Biochemist: The target is the toxin CcdB from Myxococcota: MAQFDVYKNVRGGKFSLLLDVQTDLLARLATRVVVPMATVKQYGATPISRLNPIFKIQGARYVLVFQELAAIEANGLGEQVGTLAAHRAELVAALDLLLTGI

The starting nanobody, numbered sequentially, is: QVQLVESGGGSVQAGGSLRLSCAASGTGGIPLLYGWFRQAPGKEREGVAALNLLTGRTYYADSVKGRFTVSLDNAKNTVYLQMNSLKPEDTALYYCAALYLVRDSGGSTSLRYYWGQGTQVTVSA

In silico complex, binder last:
């Protein structure tokens, strides 16, 4: 598992994918810190600039809903469907905005 | 429940150095951010430094850049503020704060701030 890998959400529903944002600076845990992802169509709300970036995963456009950051059990992560590591700068900016307001 | 205990404050002459510590203890959450704040008498509280644990990035107020360094000893759950080249205008009560991702009794997660009691720093001319 690497930071910014994308997994299926075992629970399903509107947030069908999960972005793993776990880092080595956190204690090793049975849980993972994740950002839920929904397709643009299922999200329905207006995305918040920089806090809800949109990326294409396997042909569909997904909104990353950083304000819904959560901790889940590792068994809640399904099949890996991709990675957003190439977009690290934008993802790091969203995490900084969420936690620090800058 | 999380508790933050600050230490390392005191009096120094201008140009001196101090190292503040903030030990985090307790259960029931994942730390995501540590921050240092300060408040001088008659002034508004201001952010001084922060460490984002998810990104590893640090932030500093312009007034302290190049002089102060925030760091983490993850094994001890202790965050530090190294303060060098201290000036009289750095005199203030310094607070540690931490932002945790916590799980309530119903299983929902949320972000919660915890604050230390503060430690006094006094810099004489």
């Amino acid at each position: 598992m690497a930071q910014f890998d994308v997994y299926k959400n075992v629970r399903g529903g509107k947030f069908s994918l999960l972005l793993d944002v776990q880092t080595d600076l956190l204690a090793r845990l049975a849980t993972r810190v994740v950002v839920p992802m929904a397709t643009v169509k299922q999200y329905g709300a207006t995305p918040i600039s920089r806090l809800n970036p949109i990326f294409k995963i396997q042909g569909a456009r997904y909104v990353l809903v950083f304000q819904e950051l959560a901790a889940i059990e590792a068994n809640g992560l399904g099949e890996q469907v991709g990675t957003l590591a190439a977009h690290r700068a934008e993802l790091v900016a969203a995490l900084d905005l969420l936690l620090t307001g800058i | 429940q999380v508790q933050l205990v600050e230490s390392g404050g005191g009096s120094v002459q201008a140009g001196g150095s101090l190292r503040l510590s903030c030990a985090a203890s307790g259960t029931g959450g994942i730390p995501l951010l540590y921050g240092w704040f300060r408040q001088a008498p008659g002034k508004e509280r201001e952010g001084v430094a922060a460490l984002n644990l998810l990104t590893g990035r640090t932030y500093y107020a312009d007034s302290v850049k190049g002089r102060f360094t925030v760091s983490l000893d993850n094994a001890k759950n202790t965050v530090y503020l190294q303060m060098n080249s201290l000036k009289p205008e750095d005199t203030a009560l310094y607070y540690c704060a931490a932002l945790y991702l916590v799980r309530d009794s119903g299983g929902s997660t949320s972000l919660r701030y915890y604050w230390g009691q503060g430690t006094q720093v006094t810099v004489s001319a």

Structural biologist: All structures and binding effects here are predicted, not measured.

Biochemist: Take serine in place of Asp104, glycine in place of Thr109 and alanine in place of Tyr113, all in CDR3. Asp104 has no steady contact, Thr109 grazes target residues 69–71, and Tyr113 grazes target Leu99. Would the binder hold more firmly?

Structural biologist: No, it is predicted to hold about as firmly, so the baseline stays. Gly109 still brushes the target and the other two make no steady contact, suggesting the old side chains contribute little.

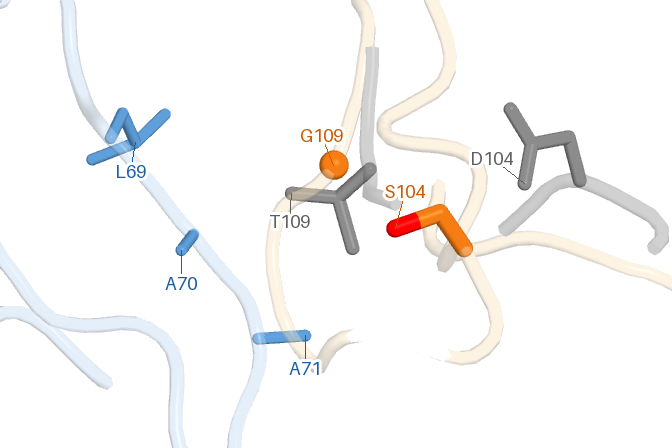
Glycine in place of Thr109 and serine in place of Asp104, with target Leu69, Ala70 and Ala71; old side chains are gray, new ones orange and target residues blue. Dashes in these pictures mark polar contacts in a single prediction; a bond that most other predictions lack is treated as absent in the text.

Biochemist: Could histidine in place of Leu99, with serine in place of Thr109, weaken the interaction? The binder's Leu99 rests against the target's own Leu99, while Thr109 only grazes.

Structural biologist: Unlikely; predicted binding strengthens, making this the baseline. His99 keeps that contact and hydrogen-bonds to the same residue's backbone. Ser109 meets target Ala70 and bonds to Ala71's backbone, and binder Arg103 gains a salt bridge to target Glu73. The added polar contacts may help, though neither swap can take sole credit.

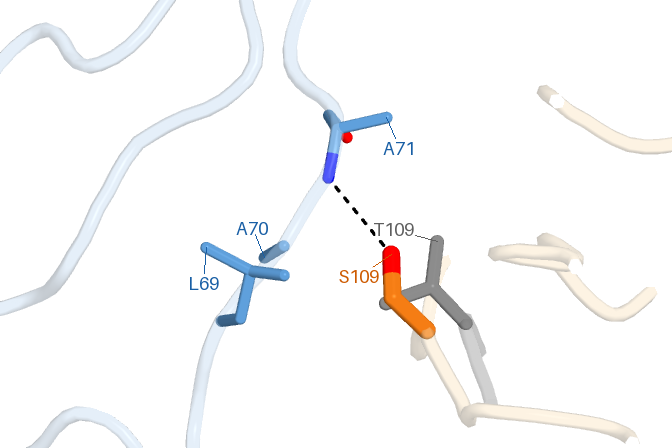
Serine in place of Thr109, with target Leu69, Ala70 and Ala71.

Biochemist: How does valine in place of Leu53, a CDR2 residue lying against target Leu25, change affinity?

Structural biologist: It probably lowers it, by prediction. Valine only skims target Thr23, Leu25 and Leu26, and binder Thr55 loses its hydrogen bond to target Asp96. Valine seems too short for this patch.

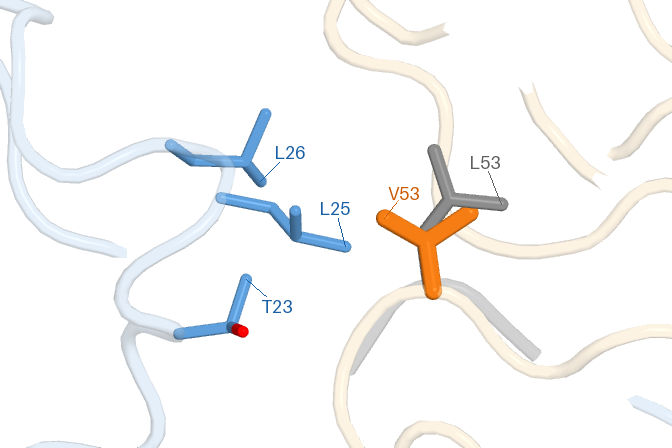
Valine in place of Leu53, with target Thr23, Leu25 and Leu26.

Biochemist: Does glutamine in place of Leu101 make a better or worse binder? That CDR3 leucine touches target Val33, Leu69, Ala70 and Ala71.

Structural biologist: A far worse one, as modelled. Glutamine hydrogen-bonds to target Leu69's backbone but loses Val33, and binder Arg103's salt bridge goes. One hydrogen bond probably cannot pay for putting an amide on a greasy surface.

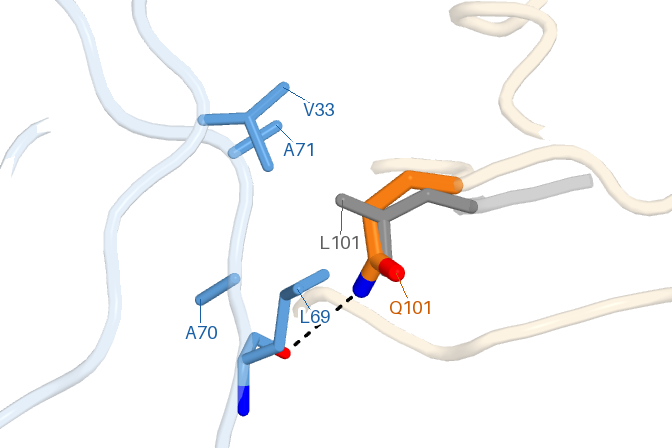
Glutamine in place of Leu101, with target Val33, Leu69, Ala70 and Ala71.

Biochemist: Would proline in place of Leu53, threonine in place of Leu101 and tyrosine in place of Arg103 tighten the hold? Besides the leucines' hydrophobic contacts, Arg103 engages target Ala71 and Glu73.

Structural biologist: No, the expected hold is much weaker. No reliable pose emerges, so contacts cannot explain it, though removing both leucines is a plausible cause.

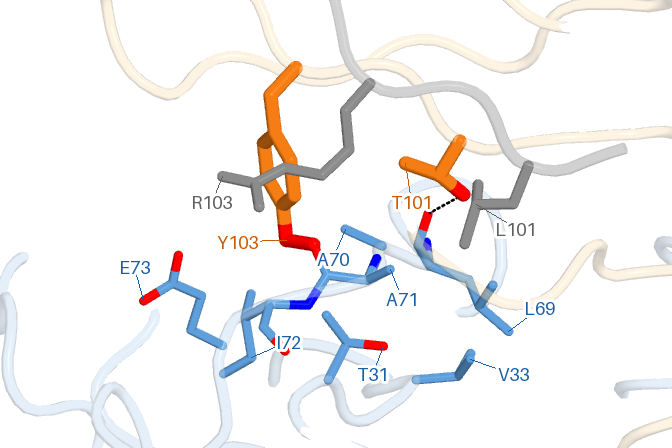
Threonine in place of Leu101 and tyrosine in place of Arg103, with target Val33, Leu69, Ala71 and Glu73.

Biochemist: Could phenylalanine in place of Tyr59, which in CDR2 leans on target Ile102, weaken binding?

Structural biologist: Unlikely; the prediction is stronger binding, and this becomes the baseline. The ring now lies against target Asp96 and Thr100. Without the hydroxyl, it may settle more snugly along that helix.

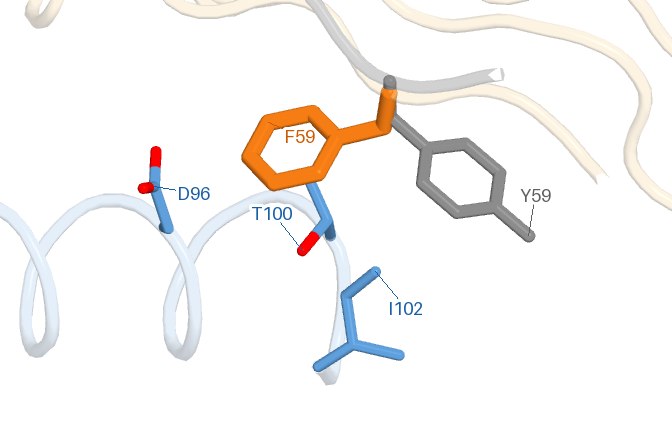
Phenylalanine in place of Tyr59, with target Asp96, Thr100 and Ile102.

Biochemist: What do serine in place of Asn52 and leucine in place of His99 do to affinity? Asn52 hydrogen-bonds to target Asp96, and His99 to target Leu99's backbone.

Structural biologist: Computed affinity stays about the same, as does the baseline. Both bonds vanish, but the restored leucine still touches target Leu99, and binder Leu54 now does too. Hydrophobic contact may compensate.

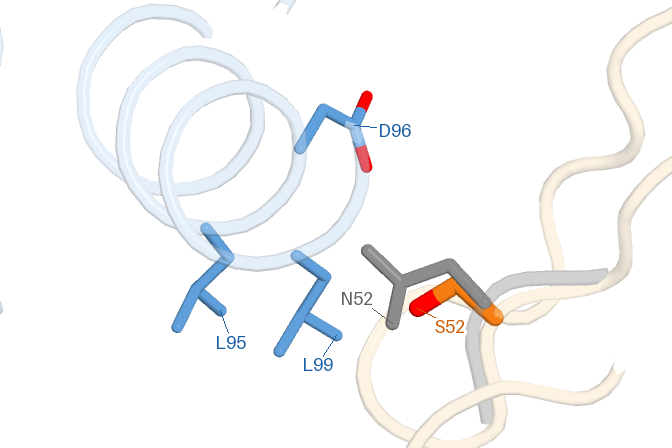
Serine in place of Asn52, with target Leu95, Asp96 and Leu99.

Biochemist: Is the binder better or worse with phenylalanine in place of Leu54 and isoleucine in place of Leu101? Leu54 touches target Val21 and Leu95, its backbone bonding to Gln3; Leu101 spans target Val33 and residues 69–71.

Structural biologist: Much worse, in the predictions. Phe54 leaves target Leu95 for residues around Thr23, Ile101 loses target Val33, and binder Asn74 loses its bond to target Leu25. Both remain hydrophobic, so shape is the likely problem, at either position or both.

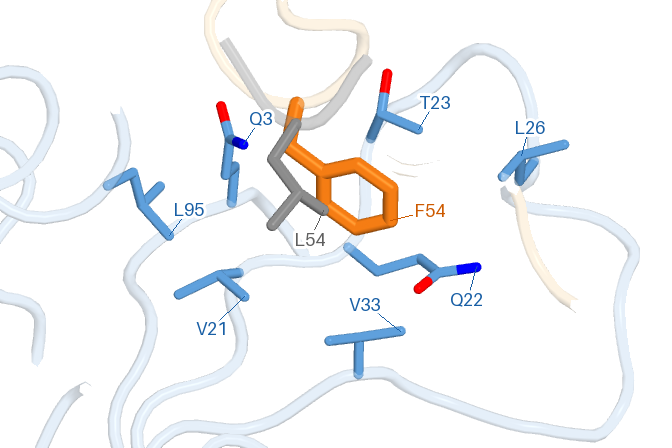
Phenylalanine in place of Leu54, with target Gln3, Val21, Thr23, Leu26 and Leu95.

Biochemist: Would glycine in place of both Pro31 and Ser109 give a firmer grip? Pro31, in CDR1, brushes target Leu26; Ser109 contacts target Ala70 and bonds to Ala71.

Structural biologist: No, the modelled grip is weaker. Gly31 still brushes Leu26, but Gly109 loses the hydrogen bond. Two glycines may also make the loops too flexible.

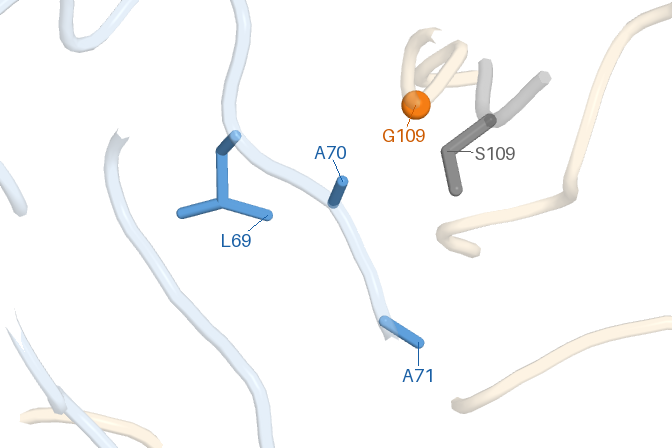
Glycine in place of Ser109, with target Leu69, Ala70 and Ala71.

Biochemist: Could threonine in place of Phe59 and asparagine in place of Arg103 weaken the interaction? The ring covers target Asp96 and Thr100, and the arginine binds target Ala71 and Glu73.

Structural biologist: Yes, it is predicted to weaken. Thr59 makes no steady contact and Asn103 hardly reaches Ala71. The smaller side chains probably leave both sites uncovered.

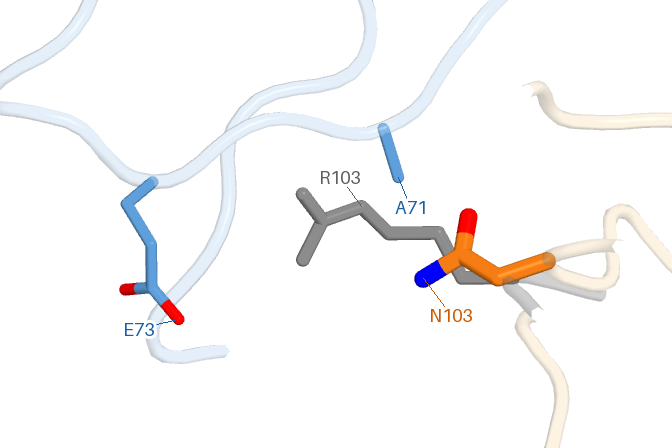
Asparagine in place of Arg103, with target Ala71 and Glu73.

Biochemist: How does affinity respond to serine in place of Leu53 and isoleucine in place of Leu101? Those leucines reach target Leu25 and Val33, respectively.

Structural biologist: Expected affinity drops sharply. Both contacts disappear, and binder Ile30 slips off target Leu26 and Leu29. Serine is probably too small and polar, and isoleucine may branch too near the backbone, but their effects aren't separated.

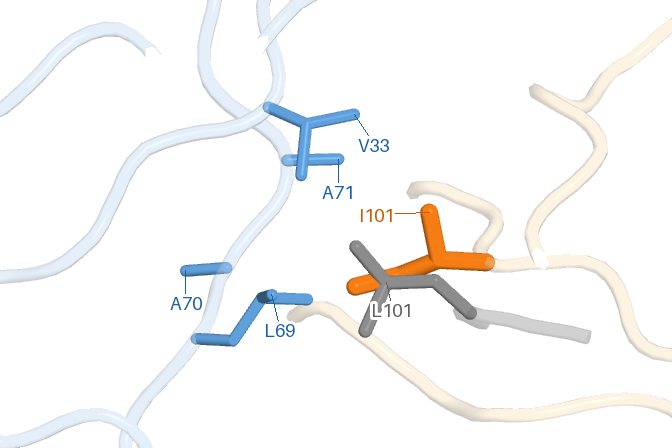
Isoleucine in place of Leu101, with target Val33, Leu69, Ala70 and Ala71.

Biochemist: Better or worse with isoleucine in place of Leu53 and leucine in place of Arg103? Again, Leu53 touches target Leu25, and Arg103 target Ala71 and Glu73.

Structural biologist: Neither; predicted binding is comparable, so the baseline stands. Ile53 covers target Leu25 and Leu26, apparently having the reach valine lacks. Leu103 only skims Ala71, so the salt bridge may be dispensable.

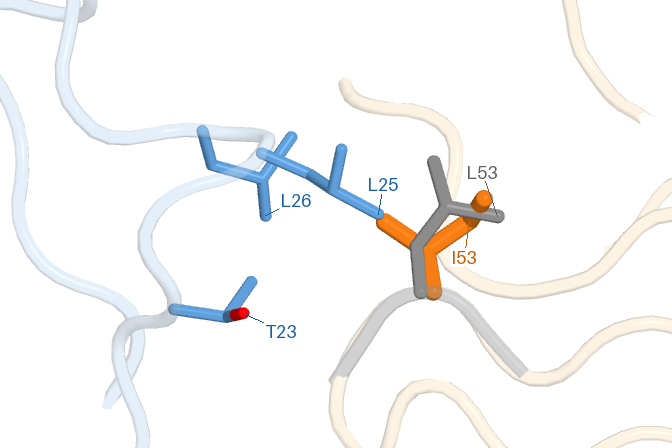
Isoleucine in place of Leu53, with target Thr23, Leu25 and Leu26.

Biochemist: Would arginine in place of Leu33, a CDR1 residue touching target Leu99, hold more firmly?

Structural biologist: No, far less firmly, by computation. Arginine keeps that contact, bonds to Leu99's backbone and reaches target Thr100. Burying a charge beside a leucine probably costs more than those additions return.

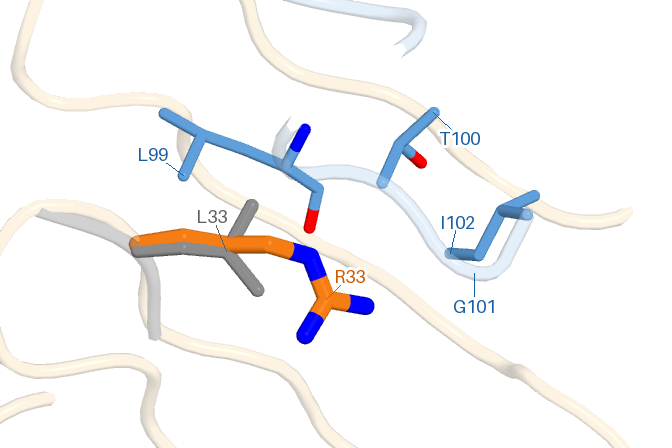
Arginine in place of Leu33, with target Leu99, Thr100, Gly101 and Ile102.

Biochemist: Could isoleucine in place of Pro31, leucine in place of His99 and phenylalanine in place of Arg103 weaken binding? Pro31 grazes target Leu26, His99 bonds to target Leu99, and Arg103 to target Ala71 and Glu73.

Structural biologist: Unlikely; modelled binding strengthens, and this is the new baseline. Those bonds go, but Phe103 rests on Ala71, the binder's Leu99 stays against the target's, and Ile31 still only grazes. Binder Leu54 adds target Leu26 and Leu99, and binder Asn52 bonds to target Leu95's backbone. Better overall seating may explain it, with no single swap isolated.

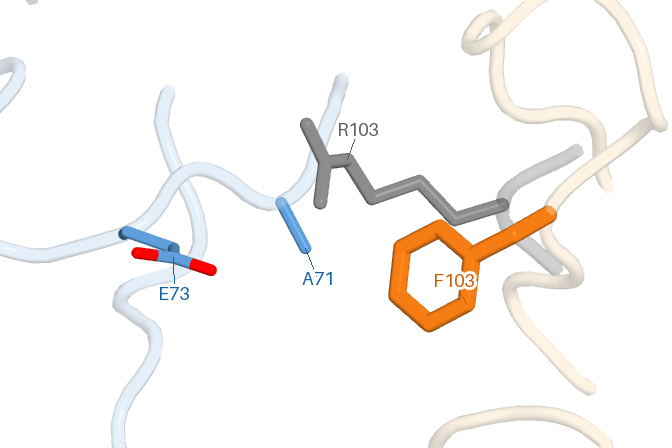
Phenylalanine in place of Arg103, with target Ala71 and Glu73.

Biochemist: How does methionine in place of Leu33, still against target Leu99, affect affinity?

Structural biologist: It likely lowers it, the predictions say. Methionine touches target Leu99 and Thr100, while binder Thr55 loses some contact with target Asp96. That explains little; compact leucine may simply fit better than longer, flexible chains.

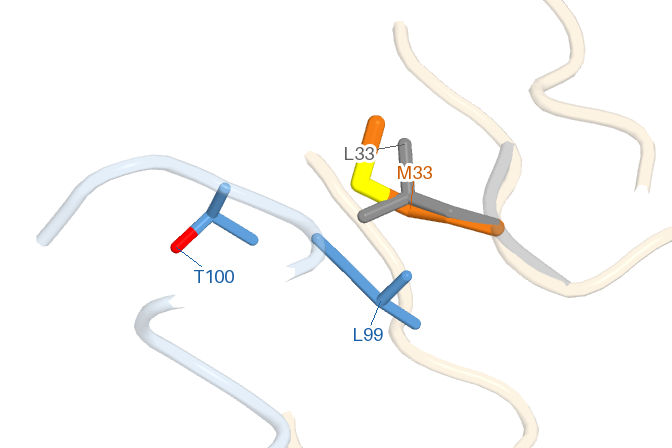
Methionine in place of Leu33, with target Leu99 and Thr100.

Biochemist: Do tyrosine in place of Phe59 and leucine in place of Phe103 make a better or worse binder? The rings touch target Asp96 and Thr100, and target Ala71, respectively.

Structural biologist: A worse one, as computed. Leu103 keeps Ala71, but Tyr59 shifts to target Ile102, and binder Asn52 loses its bond to target Leu95. That fits the earlier preference for Phe59, though Leu103 may contribute.

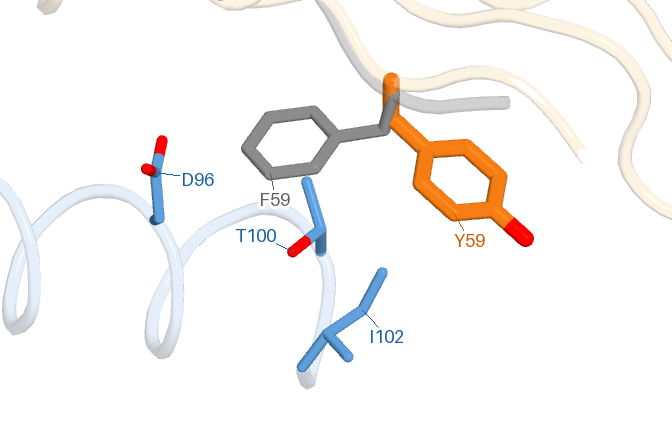
Tyrosine in place of Phe59, with target Asp96, Thr100 and Ile102.

Biochemist: Would valine in place of Leu53 with tyrosine in place of Phe59 hold more firmly? Leu53 now touches target Leu25 and Leu26, its backbone bonding to Thr23; Phe59 covers target Asp96 and Thr100.

Structural biologist: No, the predicted hold is far weaker. Val53 keeps only Leu26, and although Tyr59 hydrogen-bonds to Asp96, binder Leu32 and Leu33 lose contacts. Both residues are disfavored in single swaps, so their costs plausibly add.

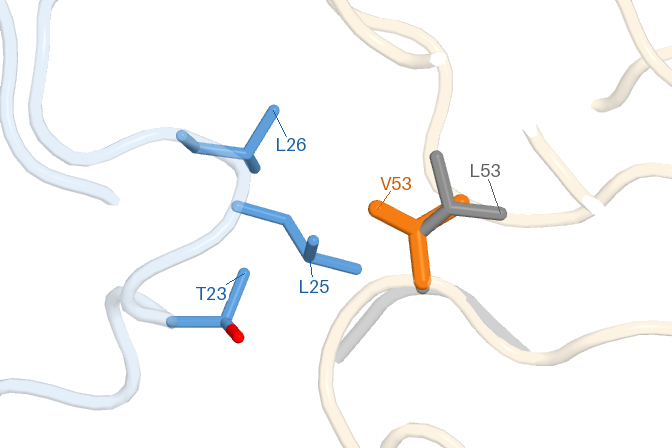
Valine in place of Leu53, with target Thr23, Leu25 and Leu26.

Biochemist: Which design comes out best?

Structural biologist: The one carrying Ile31, Phe59, Phe103 and Ser109, predicted to bind far better than the start: QVQLVESGGGSVQAGGSLRLSCAASGTGGIILLYGWFRQAPGKEREGVAALNLLTGRTFYADSVKGRFTVSLDNAKNTVYLQMNSLKPEDTALYYCAALYLVFDSGGSSSLRYYWGQGTQVTVSA

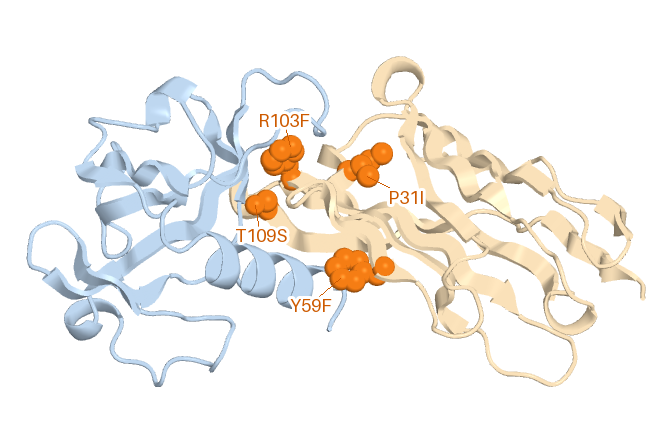
The final complex, with the target pale blue, the binder pale orange and side chains that differ from the start as orange spheres.

Biochemist: So what does this target want?

Structural biologist: The predictions favor well-fitted hydrophobic side chains. Binder Leu33 meets target Leu99, Leu54 spans target Val21, Leu26, Leu95 and Leu99, and Leu101 reaches target Val33 and residues 69–71. Binder Ile30 and Leu53 cover the loop around target Leu26, with isoleucine apparently tolerated at 53. Binder Asn52, Thr55 and Arg57 supply polar partners for target Asp96, with phenylalanine favored beside them at 59. Positions 99 and 103 seem more forgiving.

The predictions disfavor short side chains at binder position 53, long or charged ones at 33, and polar ones at 101. Extra hydrogen bonds do not appear to make up for a poorer hydrophobic fit.